# Editing a minibinder against a YkgJ family protein

The target is a YkgJ family cysteine cluster protein from Phycisphaerales.

Target sequence: MTSDADLCRVWLEALRDERLVAELGSIYADIESQVLDREPVCTASGRCCHFERFGHRLYVTGLEAAYALDRRPKSRSAECAQIQNASDAGTCPFQVGRLCGIHPVRPAGCRVFFCDDSAALWVNALAEVACDRIKAVHDRFEIEYRYMEWRAMLGMFAQTGVATEPKLPVVFEPADPFVPLSVRREGPSSGG

Starting binder: PKRVEIESYLNKEQRFVSFIFDIYYDDGTESTIQDYFDYDEDETLEEIRERAYDYQDEVLEKLQ

Backbone model:
């Protein structure tokens, strides 16, 4: 089983095991808890979706990509043309303004910040632990491991057509699925 | 921090509230945090808004 289509099917089929999905979710939750507890200021770059402008690339595993594609809103297209357009722009195909259109299901790399060196020690350790834990999930469930740049991995799924089937007809995708809920300002110099 | 500006957004497609915290420090540096929480289909907008405000307060306390 070595074709790209076979690999994508293996990763998607693996998500049928609720134990596997629970372990991946636990890893993601631990990342988010540690980032919140430690230091929000290390996210000064805030631009994790601007890969080439940042001089960085997001790398993902097959399970992470399959999870994002399987659980994303199906109105969030992942077709070849969309991925190519994002690659040409140096960005993520799921970016919507300043927001991530697949935020709850985004890969581990999107959950750890690309901080400057002054904040990097605990973030790098967290990223390494997360990577090791996700690899251990592949090993424990006997899932073939591949670690690839995000847009290349998405392109692999898109070219094979394995993960692009919407459950509902795609009639219109709202240009912006986010509805403003609140705006708030806090600070002693602005009135507090 | 000197000032924190918070925007929150409702995503009905995946039933979550998304947050952007823009943090401004006395030395002129800036930082951004993005976060979210999921909500259930039977939660009312009033319940979701209350949870969103509580979450913002929780984060603001940790930024102290």
């Amino acid at each position: 089983m070595t074709s790209d289509a076979d690999l994508c099917r293996v990763w998607l089929e693996a998500l049928r095991d609720e134990r596997l999905v629970a372990e991946l979710g636990s890893i993601y939750a631990d990342i988010e808890s540690q980032v919140l507890d430690r230091e929000p200021v290390c996210t000064a770059s805030g631009r994790c979706c601007h890969f080439e402008r940042f001089g960085h690339r997001l790398y993902v595993t097959g399970l992470e990509a399959a999870y994002a594609l399987d659980r994303r809103p199906k109105s969030r297209s992942a077709e070849c043309a969309q991925i190519q357009n994002a690659s040409d722009a140096g960005t993520c195909p799921f970016q919507v303004g300043r927001l991530c259109g697949i935020h709850p299901v985004r890969p581990a790399g999107c959950r750890v910040f690309f901080c400057d060196d002054s904040a990097a020690l605990w973030v790098n350790a967290l990223a390494e632990v997360a990577c090791d834990r996700i690899k251990a999930v592949h090993d424990r469930f006997e899932i073939e491991y591949r670690y690839m740049e995000w847009r290349a991995m998405l392109g692999m799924f898109a070219q094979t057509g394995v993960a692009t089937e919407p459950k509902l007809p795609v009639v219109f995708e709202p240009a912006d699925p986010f509805v403003p809920l609140s705006v708030r300002r806090e600070g002693p110099s602005s009135g507090g | 921090p000197k000032r924190v500006e918070i925007e929150s957004y409702l995503n009905k497609e995946q039933r979550f509230v998304s947050f952007i915290f823009d943090i401004y420090y006395d030395d002129g540096t800036e930082s951004t945090i993005q976060d979210y929480f999921d909500y259930d289909e039977d939660e009312t907008l009033e319940e979701i808004r209350e949870r969103a405000y509580d979450y913002q307060d929780e984060v603001l306390e940790k930024l102290q």

All structures here are modelled, so every effect on binding is a prediction rather than a measurement.

## Round 1: glutamine 56 to glutamate

Problem: Is this edit to the binder's helix predicted to weaken binding?

Solution: No, to strengthen it, and the variant becomes the baseline. Gln56 hydrogen-bonds to target Ser182 and Arg184. Glu56 trades those bonds for a salt bridge with Arg184 while still lying against it, so pairing opposite charges probably helps.

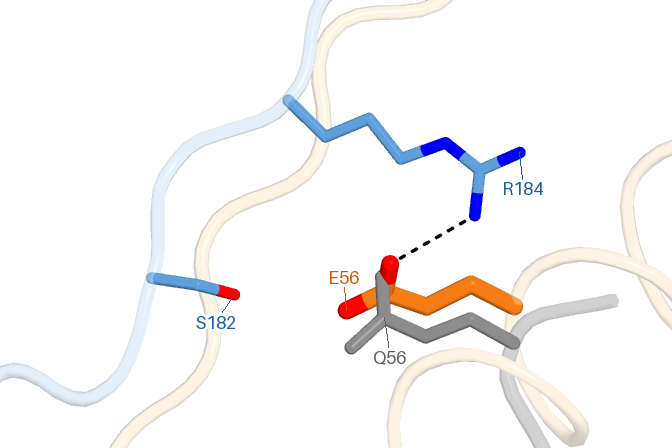
Glutamine 56 to glutamate near target Ser182 and Arg184, with the old side chain gray, the new one orange and target residues blue. These views use one predicted model apiece and draw its polar contacts as dashes; the description keeps to bonds found in a majority of the models.

## Round 2: glutamate 13 to isoleucine, aspartate 57 to leucine

Problem: Do these edits push predicted affinity up or down?

Solution: Far down, so the baseline stays. The binder's loop residue Glu13 bonds to target Ser75 and Arg76, and its helical Asp57 pairs with target Arg184. Hydrocarbon side chains cannot make those bonds, which may explain why no reliable pose emerges.

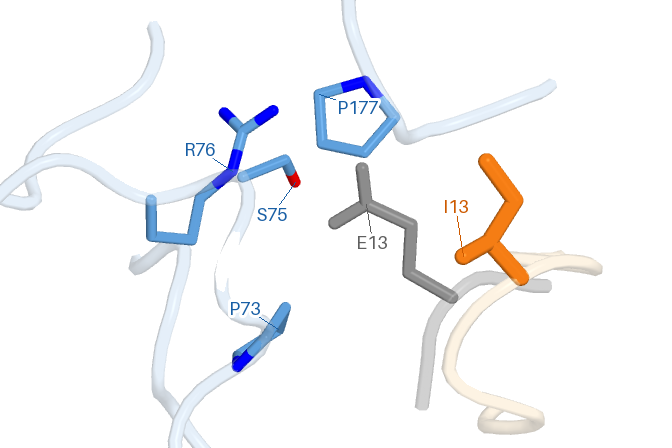
Glutamate 13 to isoleucine, overlaid on the baseline pose near target Pro73, Ser75, Arg76 and Pro177.

## Round 3: valine 4 to isoleucine, glutamine 14 to leucine

Problem: Would the binder be expected to bind better or worse after this pair?

Solution: Better, and both edits carry forward. In the first strand, Ile4 keeps the backbone bond to target Glu186. In the loop, Leu14 retains glutamine's contacts with target Pro73 and Pro104 and adds Ile102. Leucine plausibly suits this nonpolar patch, though neither edit is tested alone.

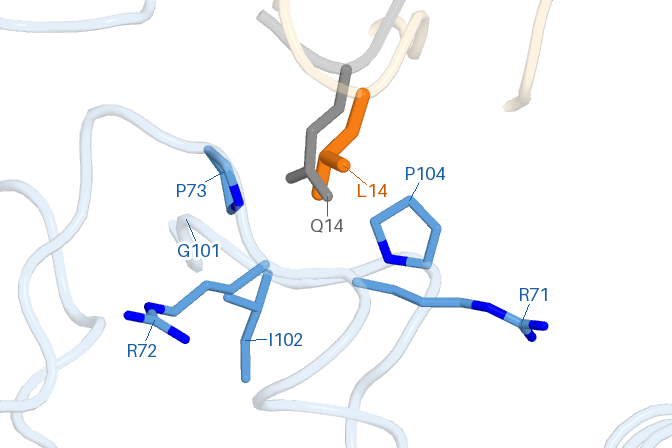
Glutamine 14 to leucine near target Pro73, Ile102 and Pro104.

## Round 4: glutamate 13 to arginine, tyrosine 36 to phenylalanine

Problem: Would you keep this variant or drop it?

Solution: Drop it; predicted binding suffers badly, and its placement is uncertain. Arg13 brings positive charge near target Lys74 and Arg76. Phe36 removes the hydroxyl from a third-strand ring that rests on target His103 and Pro104. Either could be responsible.

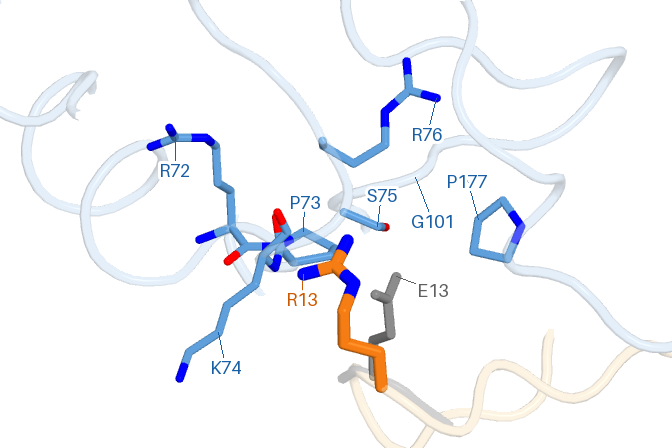
Glutamate 13 to arginine, overlaid on the baseline pose near target Pro73, Lys74, Ser75 and Arg76.

## Round 5: serine 8 to alanine, phenylalanine 16 to tyrosine, glutamine 34 to isoleucine

Problem: Do these edits make a weaker binder in the model?

Solution: No, a stronger one, which becomes the baseline. In the first strand, Ala8 gives up serine's bonds to target Ser182 and nestles against Leu181. In the second, Tyr16 keeps the ring contacts with target His103, Pro104 and Phe178 and adds a hydrogen bond to the Cys100 backbone. Ile34 leans on target Arg98, where glutamine bonded to the backbone. The pose also shifts, bringing binder Glu7 into a salt bridge with Arg98, so no single edit earns the credit.

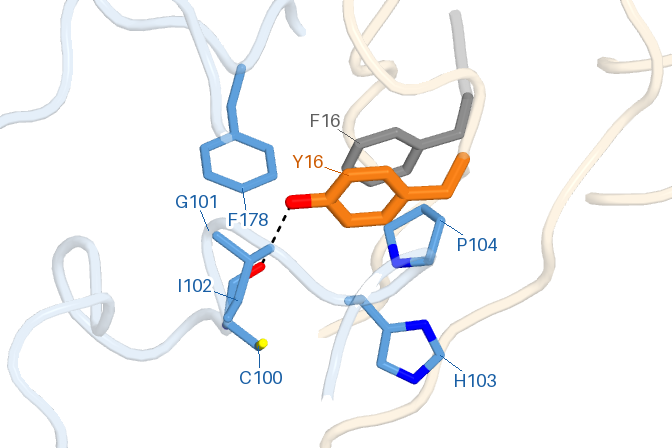
Phenylalanine 16 to tyrosine near target Cys100, His103, Pro104 and Phe178.

## Round 6: isoleucine 4 to glutamine, tyrosine 16 to serine, alanine 52 to isoleucine

Problem: Which way does this trio move predicted affinity?

Solution: Sharply down, and the baseline stands. Gln4 loses hold of target Gly187 and Pro188, while helical Ile52 only grazes the target. Ser16 loses all of tyrosine's steady contacts, probably because it is too short to fill the ring's space.

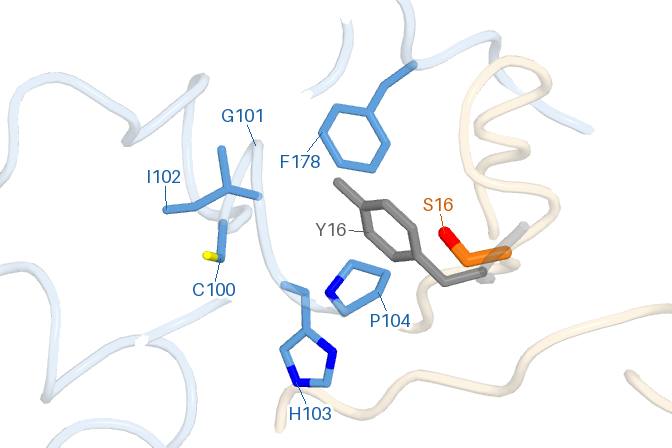
Tyrosine 16 to serine near target Cys100, His103, Pro104 and Phe178.

## Round 7: isoleucine 34 to glutamine, arginine 49 to leucine

Problem: Should modelled binding be better or worse after these edits?

Solution: Much worse, with no dependable pose, so both are discarded. Ile34 rests on target Arg98, and helical Arg49 on target Leu181. Earlier baselines accommodate Gln34, so the trouble may be losing Arg49 or restoring glutamine in the shifted pose.

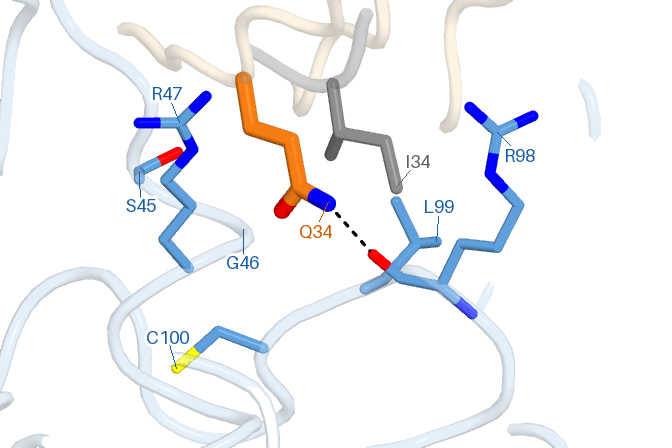
Isoleucine 34 to glutamine near target Ser45, Arg98 and Leu99.

## Round 8: serine 18 to alanine, tyrosine 53 to glutamine

Problem: Is this variant one to keep or to drop?

Solution: Keep it as the baseline; predicted binding improves. In the second strand, Ser18 touches target Leu99, whereas Ala18 touches Phe178 too. A methyl group plausibly suits these greasy neighbours better than a hydroxyl. Helical Gln53 gives up tyrosine's contact with target Arg185, and its contribution is unclear.

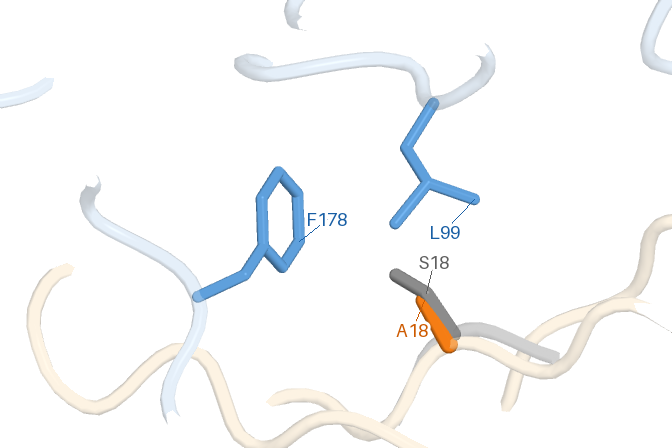
Serine 18 to alanine near target Leu99 and Phe178.

## Round 9: tyrosine 36 to lysine, glutamine 64 to asparagine

Problem: Is the binder expected to be weaker with this pair?

Solution: Yes, far weaker, so the baseline stays. Tyr36 now lies against target Cys100 and His103 and bonds to the Cys100 backbone. Flexible, charged Lys36 keeps only the His103 contact. That seems more costly than Asn64 losing a glancing touch on target Pro188 at the binder's tip.

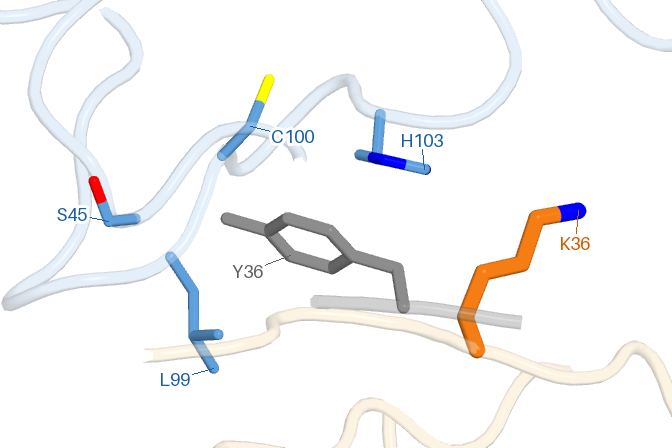
Tyrosine 36 to lysine near target Cys100 and His103.

## Round 10: isoleucine 4 to asparagine, tyrosine 9 to methionine, aspartate 38 to glutamate

Problem: Does computed affinity rise or fall with these edits?

Solution: It falls, and none is kept. First-strand Met9 preserves tyrosine's contacts with target Leu99, Phe178, Val179 and Pro180, and third-strand Glu38 still meets target Pro104. However, Asn4 loses the backbone bond to target Gly187, and binder Glu7 loses its salt bridge. Those losses may explain the decline.

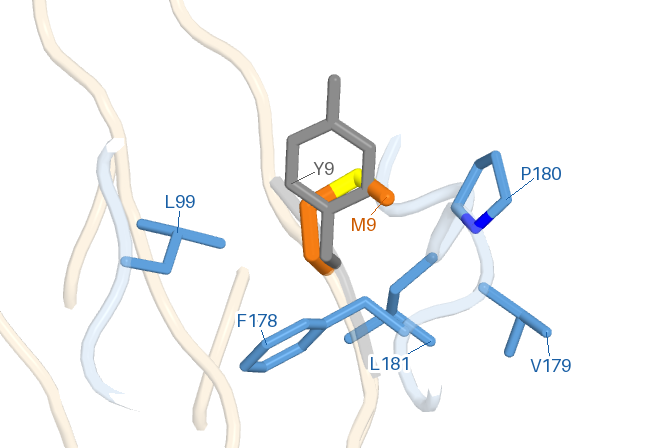
Tyrosine 9 to methionine near target Leu99, Phe178, Val179 and Pro180.

## Round 11: glutamate 5 to arginine, glutamate 13 to arginine, isoleucine 20 to lysine

Problem: Would predicted binding be better or worse after this trio?

Solution: Far worse, without a trustworthy pose; the baseline holds. Binder Glu5 sits near target Arg185, Glu13 bonds to target Ser75 close to Arg76, and second-strand Ile20 covers target Arg98 and Leu99. Each edit puts positive charge near an arginine, so repulsion is a reasonable inference.

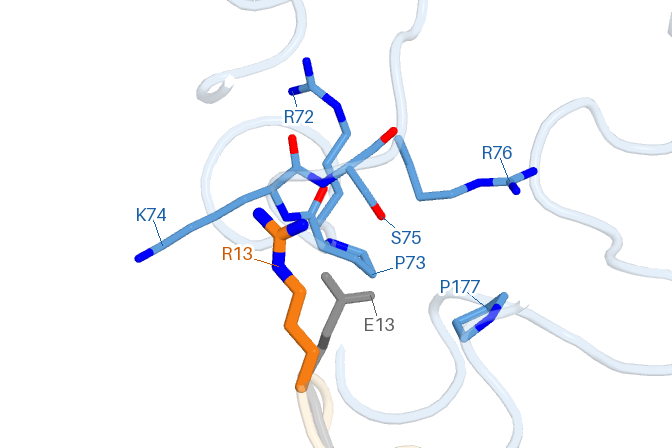
Glutamate 13 to arginine, overlaid on the baseline pose near target Lys74, Ser75 and Arg76.

## Round 12: tyrosine 9 to phenylalanine, glutamine 53 to tryptophan

Problem: Would you keep or drop this pair?

Solution: Either way; predicted binding hardly shifts, so the baseline stays. Phe9 loses target Pro180 but retains Leu99, Phe178 and Val179, suggesting the hydroxyl is dispensable. Trp53 merely brushes target Ser182 and Arg184.

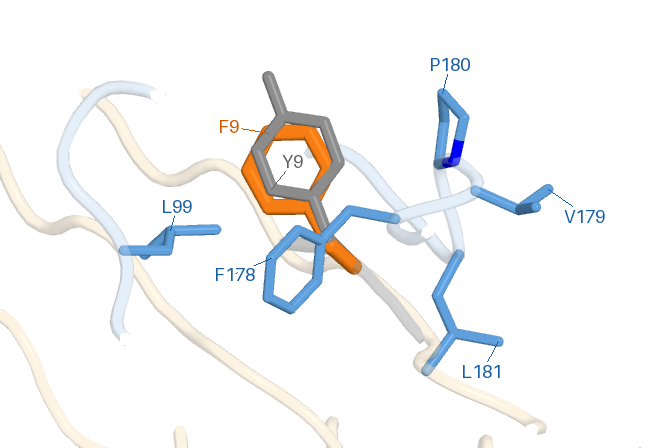
Tyrosine 9 to phenylalanine near target Leu99, Phe178, Val179 and Pro180.

## Round 13: aspartate 57 to tyrosine

Problem: Does this edit weaken modelled binding?

Solution: No, it is about unchanged, and the baseline remains. Asp57 no longer pairs with target Arg184 in this pose, and Tyr57 finds no lasting contact either.

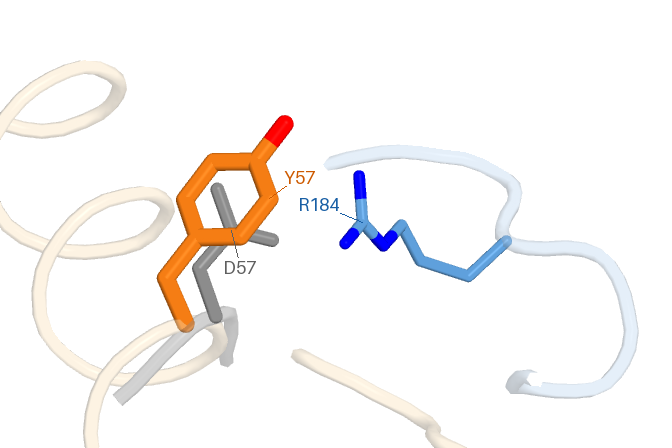
Aspartate 57 to tyrosine near target Arg184.

## Round 14: glutamate 13 to serine, alanine 18 to arginine, isoleucine 34 to arginine

Problem: Do these edits send predicted affinity up or down?

Solution: Steeply down, with no convincing pose, so they are dropped. Ser13 shortens the side chain that reaches target Ser75. Arg18 probably crowds alanine's nonpolar spot by target Leu99 and Phe178, and Arg34 may repel target Arg98.

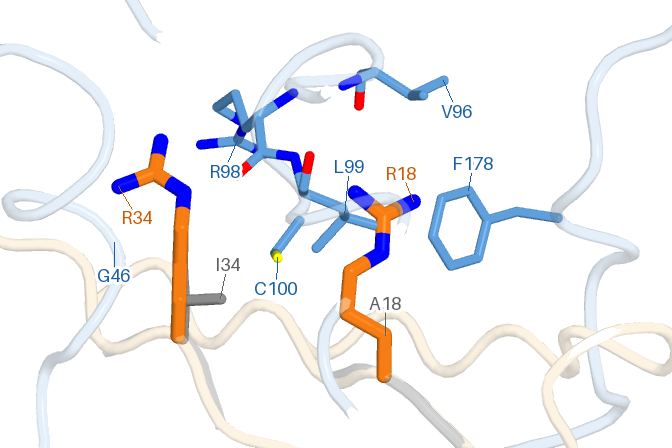
Isoleucine 34 to arginine and alanine 18 to arginine, overlaid on the baseline pose near target Arg98, Leu99 and Phe178.

## Round 15: isoleucine 4 to valine, aspartate 35 to serine

Problem: Is binding expected to be better or worse after this pair?

Solution: Neither; it should be similar, and the baseline stays. Val4 loses the backbone bond to target Gly187, while third-strand Ser35, like aspartate, only skims the target. Binder Glu13 regains a salt bridge with target Arg76, which may compensate.

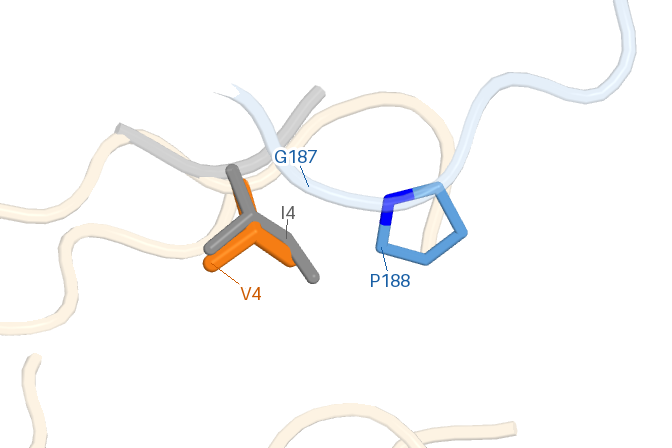
Isoleucine 4 to valine near target Gly187 and Pro188.

## What the predictions favor

The best design is the round 8 baseline, carrying the edits from rounds 1, 3, 5 and 8. It is predicted to bind far better than the start, with a confidently modelled interface.

Final binder: PKRIEIEAYLNKELRYVAFIFDIYYDDGTESTIIDYFDYDEDETLEEIRERAQDYEDEVLEKLQ

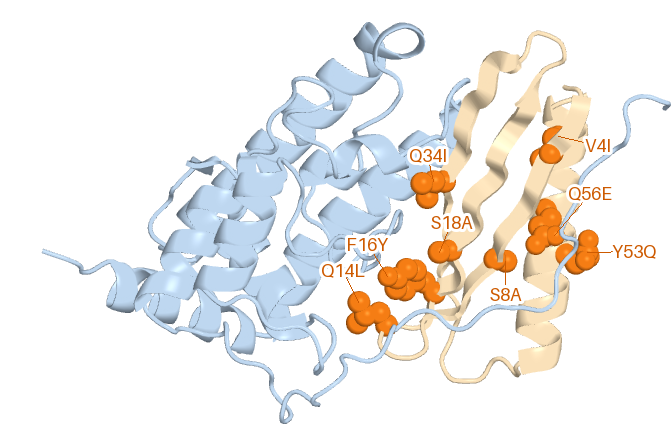
The final complex, with the target pale blue, the binder pale orange and side chains that differ from the start as orange spheres.

The predictions favor a first strand that pairs with the target's backbone: binder Ile4, Ile6, Ala8 and Leu10 bond to Gly187, Arg185, Leu181 and Val179, respectively. Around target Leu99 and Phe178, they favor nonpolar packing from an aromatic ring at binder position 9, a small alanine at 18 and isoleucine at 20. The target loop from Cys100 to Pro104 suits binder Leu14 and tyrosines at 16 and 36, which combine packing with hydrogen bonds to its backbone.

Target Arg98 is met by acidic Glu7 and Asp22 and nonpolar Ile34 on the binder. Binder Glu13 looks worth preserving, since every variant replacing it fares far worse, though always alongside other edits. Binder Glu56 helps early but has no steady contact in the final pose, and positions 53 and 57 appear tolerant.

The predictions disfavor new positive charges near the target's arginines, loss of the rings at binder positions 16 and 36, polar amides at 4 and bulk at 18, although each warning rests on combined edits.